# Fitting an antibody to a PPC domain

A glutamate juts from a helix of the target, a PPC domain-containing protein from Desulfurococcaceae, beside strands and arginine-bearing loops. The binder is an antibody Fv. All structures and binding effects here are computed predictions, not laboratory measurements.

Target: MKAVPLRIGEGGVVHAEIERAVASNGLKGGFITGIGGLSEADIGFYNPATREYAREHLEAGGEVIEVASLQGNYLITADGSVSVHLHIVAGLKGRVVAGHLLHGVVKPFLEVFLVETGGEVSEVFTHRAGRIR

Starting design: VH: QVQLQQSGPGLVKPSQTLSLTCAISGDSIDDYHDSWNWIRQSPSRGLEWLGRIRLSPTGKNDYALSVKSRITINPDTSKNQFSLQLNSVTPEDTAVYYCARIPSIGEYFRGIWGQGTLVTVSS VL: DIQMTQSPSSLSASVGDRVTITCRASQTIKLDLAWYQQKPGKAPKLLIYAADILDSGVPSRFSGSGSGTDFTLTISSLQPEDFATYYCQQLYIGGTFGQGTKVEIK

A model of the two together, with the target as the first chain:
């Protein structure tokens, strides 16, 4: 089991930076954990009737969106791209918001571990990999 | 609500470039779990997938072999749009053109289609 | 390029009939198959995704089955509103459609 530390600097787009790090380290699938700060986030709440997210936008303003928990997984799709799936628990101005992280921008930094479990993640999370269930 | 709104000319002369635009509302072109597609339909060929883009850093653009040498699909993230360019058109390119969001997590997320644009290729 | 072959290209049926349409892929697409219904002048409407999951609001008379290369759309009891053209689409690599199956009133 391989663990890769990743520090995403201010202004980094969370999904893109994680995706690049997965690819550059040759990782084949596993899980993601992290803590840190964001300047903005879009958090989704899935609606099964519409099969869409209801979206909540958070903007830090002069403070930081405090990421108490960033959790997720990654896998390699059939066409070779990296799929990153993230959920977040974050605090801002006395509120806590938790949900699917649709978009996030880092401020001042986000500290992440990418843990490789192997390419079999794509064989279990078939809904993201286009696989026979 | 997610909606795709198409625009572009409905008449194109042979040998010229067909250009269409698809504007996205209620969603972001930057969402990494989606692909943005162009599809066309003619009476002789039925539904024909032309290609797609993904905006993720490791995402790959895919184009149908039948048009691969002539097609370009481009994002415009500042306008939340994506476009189709098809070069060197002939009357065989006459079709209704659709843009579509096709999510990579198809079990849970709905595909959305634009309204369709009839493009006629004629002198 | 994954080729999708639908069969039949057309069929005639009566209200109440059981209708079966097949789609064959030139290589495995696992479960990455969608079925669409299209009526004249309209965009295609999704019926089934992931080979066998009904889209929200689709009547239970529609069902899908199959995996790998061979897939089937079934309408258990055809209704007047079901006379349309049906397409499969593979979503494994690219997004290739079948040529369509026109379901006509007998």
């Amino acid at each position: 089991m391989k663990a890769v530390p990743l520090r995403i600097g201010e202004g980094g787009v969370v999904h893109a930076e994680i995706e690049r790090a997965v690819a550059s380290n040759g990782l084949k699938g596993g899980f993601i954990t992290g803590i840190g700060g964001l300047s903005e986030a879009d958090i989704g709440f899935y609606n099964p009737a519409t099969r869409e997210y209801a979206r909540e936008h958070l903007e830090a303003g002069g403070e930081v969106i405090e990421v108490a928990s960033l959790q997720g997984n990654y896998l390699i799709t059939a066409d070779g791209s990296v799929s990153v799936h993230l959920h977040i628990v974050a605090g801002l101005k006395g509120r806590v918001v938790a949900g699917h992280l649709l978009h996030g921008v880092v401020k001042p930094f986000l500290e992440v571990f990418l843990v490789e479990t192997g390419g079999e993640v794509s064989e279990v999370f078939t809904h993201r990999a286009g696989r026979i269930r | 609500q997610v909606q795709l709104q198409q625009s572009g000319p409905g008449l194109v002369k042979p040998s010229q470039t067909l250009s269409l635009t698809c504007a996205i509302s209620g969603d972001s072109i930057d969402d990494y779990h989606d692909s943005w597609n162009w599809i066309r339909q003619s009476p002789s060929r039925g539904l024909e997938w032309l290609g797609r883009i993904r905006l993720s850093p490791t995402g790959k653009n895919d184009y149908a072999l039948s048009v691969k040498s002539r097609i370009t699909i481009n994002p415009d993230t500042s306008k939340n749009q994506f476009s189709l360019q098809l070069n060197s058109v002939t009357p065989e390119d006459t079709a209704v053109y659709y843009c579509a969001r096709i999510p990579s997590i198809g079990e849970y997320f709905r595909g959305i289609w634009g309204q369709g644009t009839l493009v006629t290729v004629s002198s | 390029d994954i080729q999708m072959t639908q069969s039949p290209s057309s069929l005639s049926a009566s209200v109440g009939d059981r209708v079966t349409i097949t789609c064959r892929a030139s290589q495995t697409i696992k479960l990455d198959l969608a079925w669409y219904q299209q009526k004249p002048g309209k965009a295609p409407k999704l019926l089934i995704y992931a080979a066998d999951i009904l889209d929200s609001g689709v009547p239970s008379r529609f069902s899908g089955s199959g995996s790998g290369t061979d897939f089937t759309l079934t309408i258990s009891s055809l209704q007047p509103e079901d006379f349309a053209t049906y397409y499969c689409q593979q979503l494994y690599i690219g997004g290739t459609f079948g040529q369509g199956t026109k379901v006509e009133i007998k």

Numbering runs sequentially along each chain. Binder residues are marked VH or VL, and unmarked residues belong to the target. Each step edits the reference, the best design so far.

## Step 1

Problem: VH Arg54 forms a salt bridge with Asp79, and VH Ile105 grazes Arg128. What follows from changing VH arginine 54 to lysine and VH isoleucine 105 to methionine?

Solution: The pair is predicted to boost binding and becomes the reference. The lysine keeps the bridge and hydrogen-bonds to Ser81, the methionine rests against Thr77, and VL Ile93 meets Ala78. Retained charge and a more flexible hydrophobic side chain may both help.

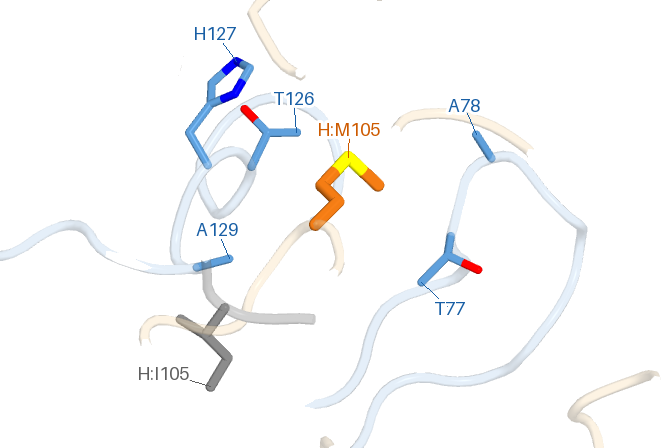
VH isoleucine 105 to methionine near Thr77 and His127, with old side chains gray, new ones orange and target residues blue. Dashes in these pictures mark polar contacts in a single prediction; some don't hold up in repeat predictions, and the text doesn't count them.

## Step 2

Problem: VH Ser56 hydrogen-bonds to Glu19, and VH Arg101 pairs with Glu52. How does the design fare with VH serine 56 to glutamate and VH arginine 101 to methionine?

Solution: The modelled interaction gets much weaker, with no reliable pose. An acid beside Glu19 probably repels it, though the arginine's loss could contribute.

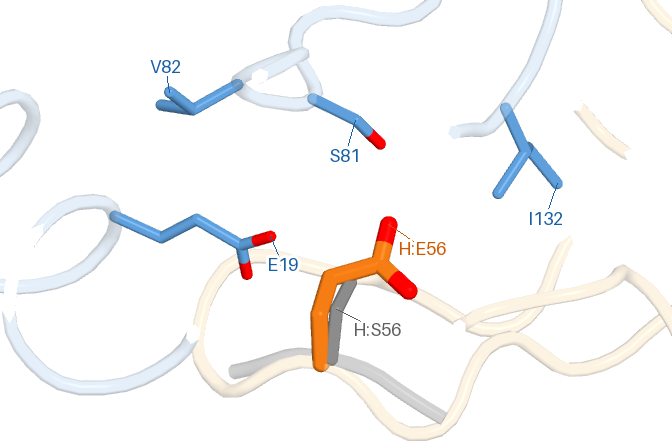
VH serine 56 to glutamate near Glu19 and Ser81.

## Step 3

Problem: VH Glu107 shares a backbone hydrogen bond with Gly130, and VH Arg110 bridges to Glu52. What do VH glutamate 107 to aspartate and VH arginine 110 to serine do?

Solution: They are predicted to be neutral, so the reference stands. Neither new residue holds a steady contact. The binder shifts, and VH Tyr32 leaves Glu19 while VH His33 gains Leu102 and VH Tyr108 gains Tyr53, perhaps compensating.

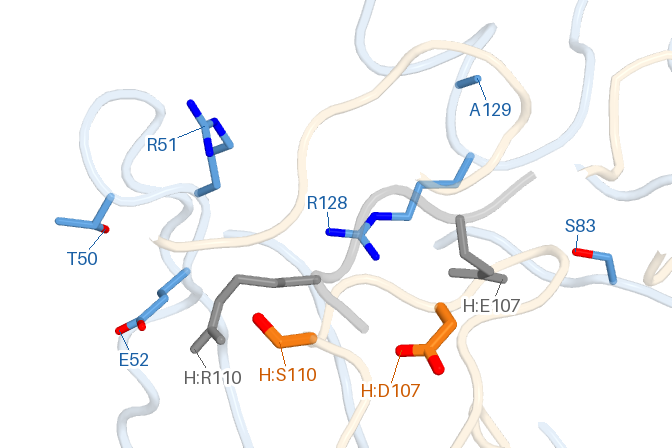
VH glutamate 107 to aspartate and VH arginine 110 to serine near Glu52 and Arg128.

## Step 4

Problem: VH Lys54 engages Asp79 and Ser81, while VH Pro57 nestles against Ala16, Glu19 and Arg20. What about VH lysine 54 to phenylalanine with VH proline 57 to tyrosine?

Solution: This variant is far less likely to bind, by the model, and cannot be placed with confidence. Phenylalanine cannot form the salt bridge, and tyrosine may crowd the helix.

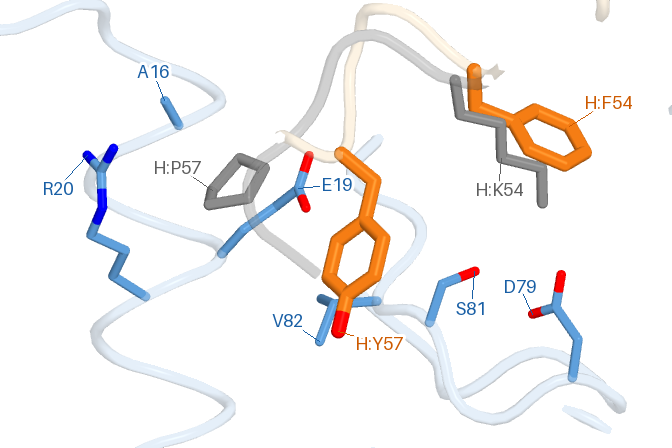
VH proline 57 to tyrosine and VH lysine 54 to phenylalanine near Glu19 and Asp79.

## Step 5

Problem: VL Ala50 touches Arg131 and hydrogen-bonds to it through the backbone, and VL Asp55 pairs with Arg51. What comes of VL alanine 50 to tyrosine and VL aspartate 55 to glutamate?

Solution: The edits are predicted to diminish binding. The glutamate keeps its bridge, and the tyrosine hydrogen-bonds to Thr126 and His127. However, the pose moves, pulling VH Tyr32 off His15 and Glu19 and bringing VH Asp62 near Asp79. That meeting of like charges may outweigh the gains.

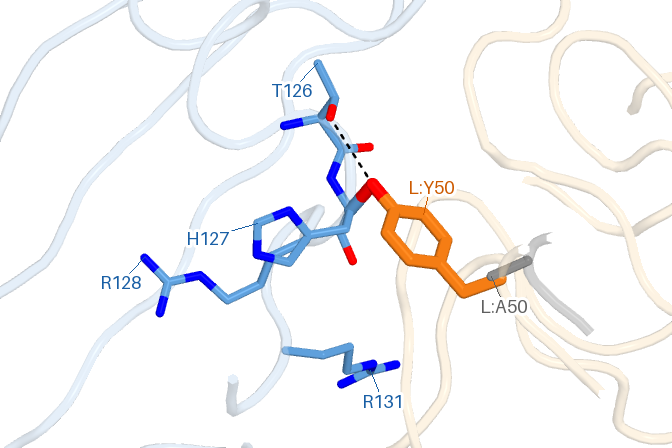
VL alanine 50 to tyrosine near Thr126, His127 and Arg131.

## Step 6

Problem: VH Asp30 has no steady partner, while VL Asp52 bridges to Arg131. What is the effect of VH aspartate 30 to tyrosine and VL aspartate 52 to arginine?

Solution: The modelled interaction gets weaker. Neither replacement finds a lasting contact. Reversing the charge opposite an arginine-rich loop is the likelier cause.

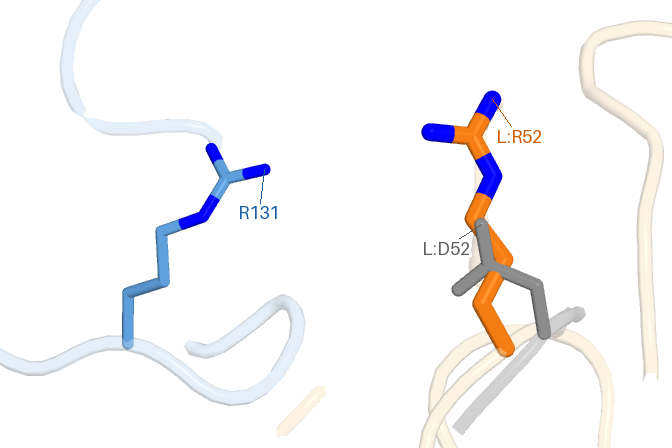
VL aspartate 52 to arginine near Arg131.

## Step 7

Problem: VL Leu31 brushes Arg131, which VL Ala50 also contacts. What happens with VL leucine 31 to asparagine and VL alanine 50 to tryptophan?

Solution: Predicted binding is about unchanged, and the reference stays. In a shifted pose, the asparagine hydrogen-bonds to His127 and the tryptophan leans on it, apparently an even trade. Bulk at VL 50 is thus unlikely to explain step 5 alone.

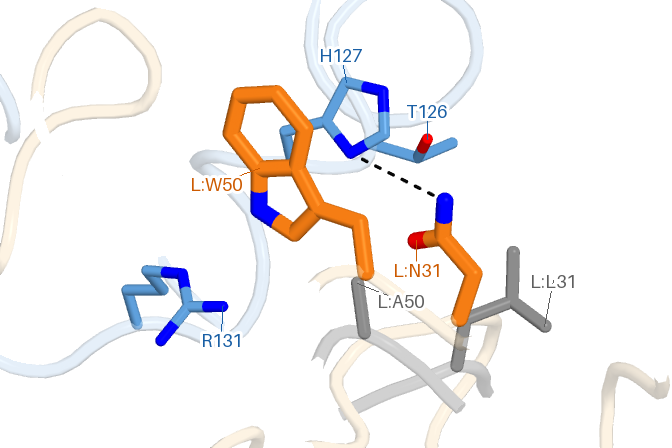
VL alanine 50 to tryptophan and VL leucine 31 to asparagine near His127 and Arg131.

## Step 8

Problem: VH Pro57 sits against the Glu19 helix, and VH Phe109 against Tyr53. Where do VH proline 57 to tryptophan and VH phenylalanine 109 to tyrosine lead?

Solution: They are predicted to be strongly deleterious, leaving no trustworthy pose. The tyrosine adds only a hydroxyl, so suspicion falls on the large ring replacing proline.

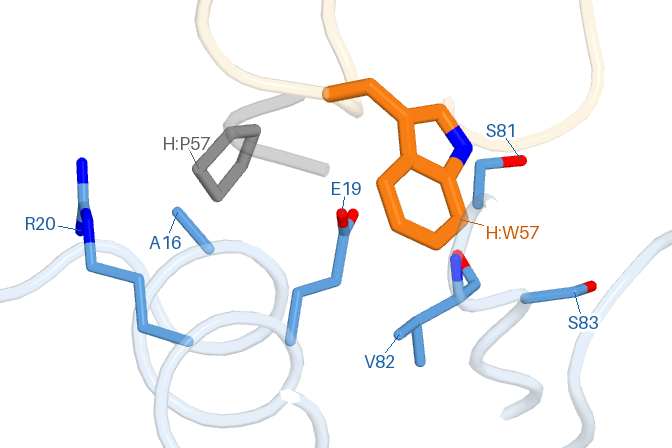
VH proline 57 to tryptophan near Ala16, Glu19 and Arg20.

## Step 9

Problem: VH Pro57 contacts the helix, and VH Tyr108 lies across Tyr46, Ala129, Gly130 and Arg131. What results from VH proline 57 to glutamate and VH tyrosine 108 to leucine?

Solution: The modelled interaction weakens sharply, and no dependable pose emerges. Either edit could be responsible: one puts an acid near Glu19, and the other removes a broad aromatic surface.

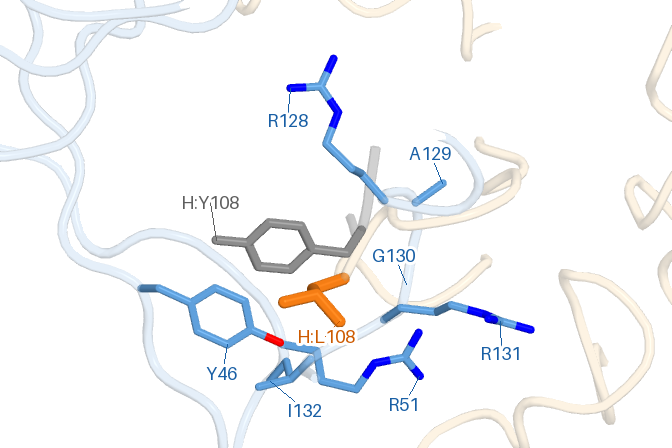
VH tyrosine 108 to leucine near Tyr46 and Arg131.

## Step 10

Problem: VH Glu107 bonds to the backbone of Gly130, and VL Tyr92 covers Ala78. How do VH glutamate 107 to aspartate and VL tyrosine 92 to tryptophan fare?

Solution: The predicted effect is neutral, leaving the reference in place. The pose shifts, the aspartate skims Tyr46, and the tryptophan still covers Ala78, which seems to accept a larger ring.

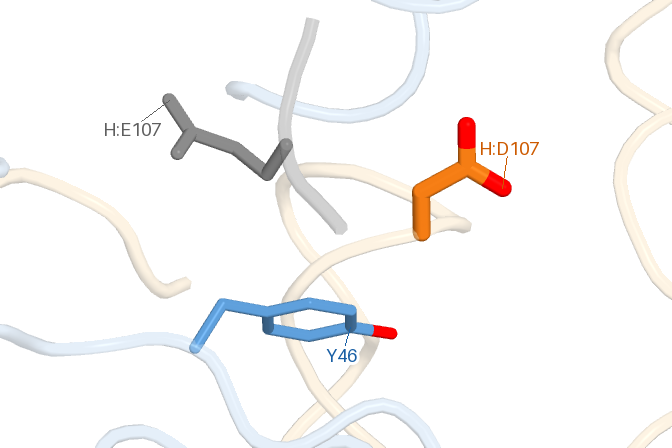
VH glutamate 107 to aspartate near Tyr46.

## Step 11

Problem: VH Arg101 pairs with Glu52, and VL Tyr92 meets Ala78. What about VH arginine 101 to glutamine with VL tyrosine 92 to phenylalanine?

Solution: The variant is about as likely to bind, by the model, and is not kept. Phenylalanine retains Ala78, while glutamine has no steady partner. As the binder shifts, VL Leu54 and VL Ser56 gain hydrogen bonds to Arg51 and Thr50. The arginine's bridge looks replaceable, pointing to the new glutamate as the problem in step 2.

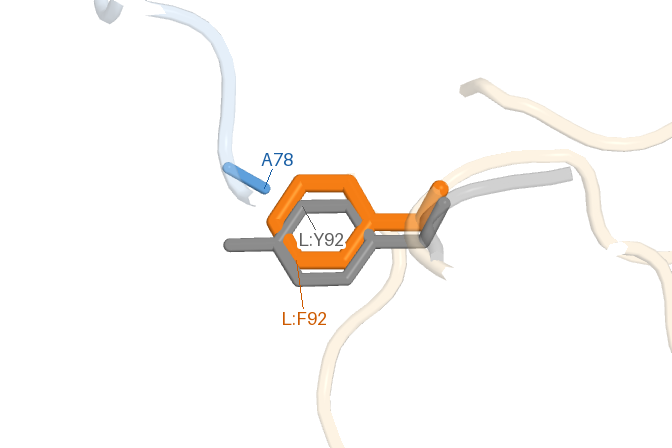
VL tyrosine 92 to phenylalanine near Ala78.

## Step 12

Problem: VH Asp31 bridges to Arg55, and VH Gly106 lightly touches His127 and Arg128. What follows from VH aspartate 31 to asparagine and VH glycine 106 to phenylalanine?

Solution: Together they are predicted to be beneficial, and they enter the reference. The phenylalanine lies against His85, and in the shifted pose VH Tyr108 reaches Tyr53 and Leu102. The asparagine holds no steady contact, VH Asp27 also loses Arg55, and VH Tyr32 leaves Glu19. Aromatic packing plausibly outweighs these losses, though neither edit is tested alone.

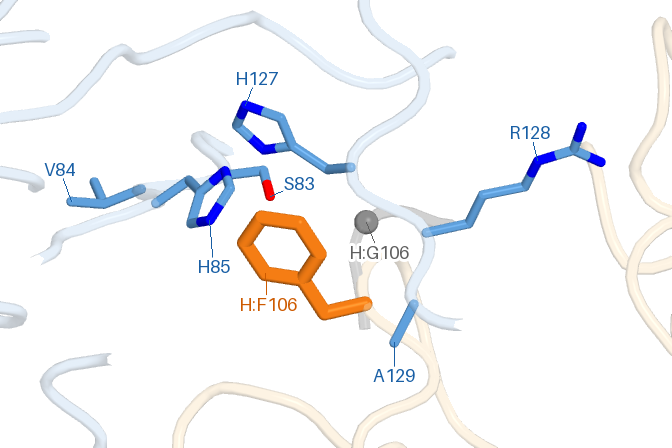
VH glycine 106 to phenylalanine near Ser83 and His85.

## Step 13

Problem: VH Pro57 now touches Ala16 and Arg20, and VH Glu107 grazes Arg128 and Ala129. What do VH proline 57 to valine and VH glutamate 107 to aspartate do?

Solution: They are predicted to diminish binding. Valine keeps the helix contacts and adds a backbone hydrogen bond to Glu19, while aspartate has no steady partner. The pose moves, parting VH Lys60 from Asp79 and VH Tyr108 from Leu102. Proline's rigidity may matter, but the aspartate could share the blame.

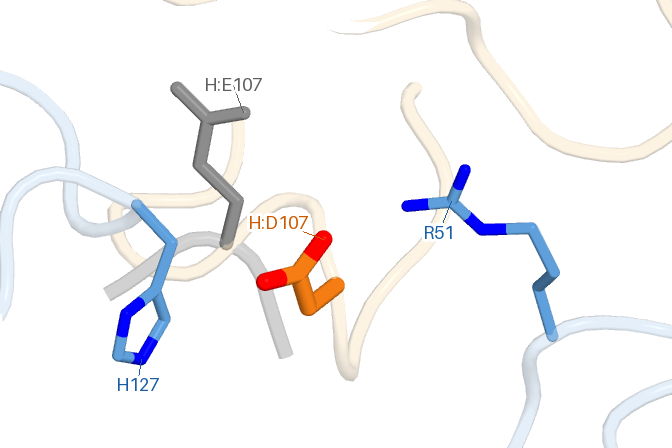
VH glutamate 107 to aspartate near Arg51 and His127.

## Step 14

Problem: VH His33 brushes His15 and Leu102, and VH Glu107 skims Arg128 and Ala129. What comes of VH histidine 33 to tyrosine and VH glutamate 107 to aspartate?

Solution: The modelled interaction gets weaker. The tyrosine takes over Leu102 from VH Tyr108, the aspartate makes only glancing contacts, and bridges to Arg55 and Glu52 return. The contacts do not clearly explain the decline, although step 13 also loses the VH Tyr108 contact with Leu102.

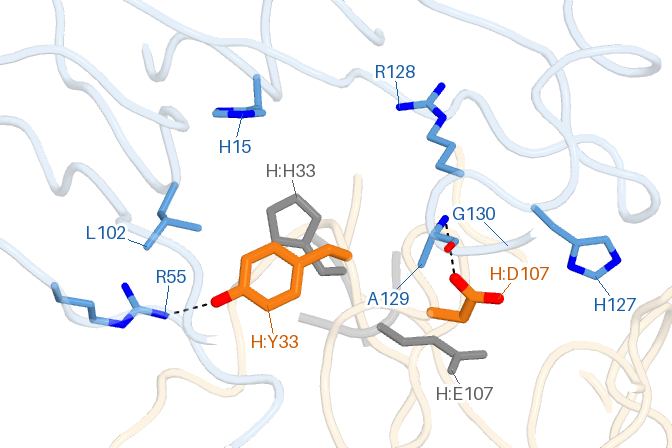
VH glutamate 107 to aspartate and VH histidine 33 to tyrosine near Leu102 and Arg128.

## What the target favors

The best design comes from step 12 and carries VH Asn31, Lys54, Met105 and Phe106. It is predicted to bind far better than the start, with moderate confidence in its interface.

Final design: VH: QVQLQQSGPGLVKPSQTLSLTCAISGDSIDNYHDSWNWIRQSPSRGLEWLGRIKLSPTGKNDYALSVKSRITINPDTSKNQFSLQLNSVTPEDTAVYYCARIPSMFEYFRGIWGQGTLVTVSS VL: DIQMTQSPSSLSASVGDRVTITCRASQTIKLDLAWYQQKPGKAPKLLIYAADILDSGVPSRFSGSGSGTDFTLTISSLQPEDFATYYCQQLYIGGTFGQGTKVEIK

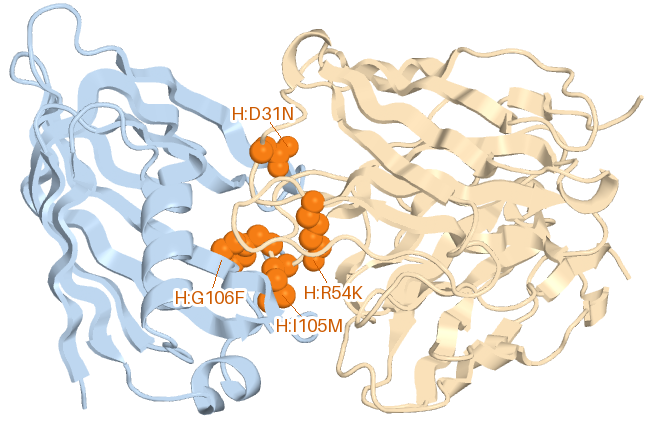
The final complex, with the target pale blue, the binder pale orange and changed side chains as orange spheres.

The predictions favor small hydroxyl side chains at VH 56 and 58 for Glu19, with proline between them against the helix. Asp79 suits positive charges at VH 52 and 54, while the Arg131 and Arg133 loop suits an acid at VL 52. Hydrophobic bulk appears welcome in the third VH loop: methionine 105 against Ser83 and His127, phenylalanine 106 against His85, and tyrosine 108 against Tyr53 and Leu102. At VL 92, each aromatic tried covers Ala78.

Bridges to Glu52 and Arg55 look expendable. Since all edits come in pairs, individual blame remains an inference, but the predictions argue against replacing VH Pro57, placing acids near Glu19 or Asp79, and facing the arginine-rich loop with a positive charge.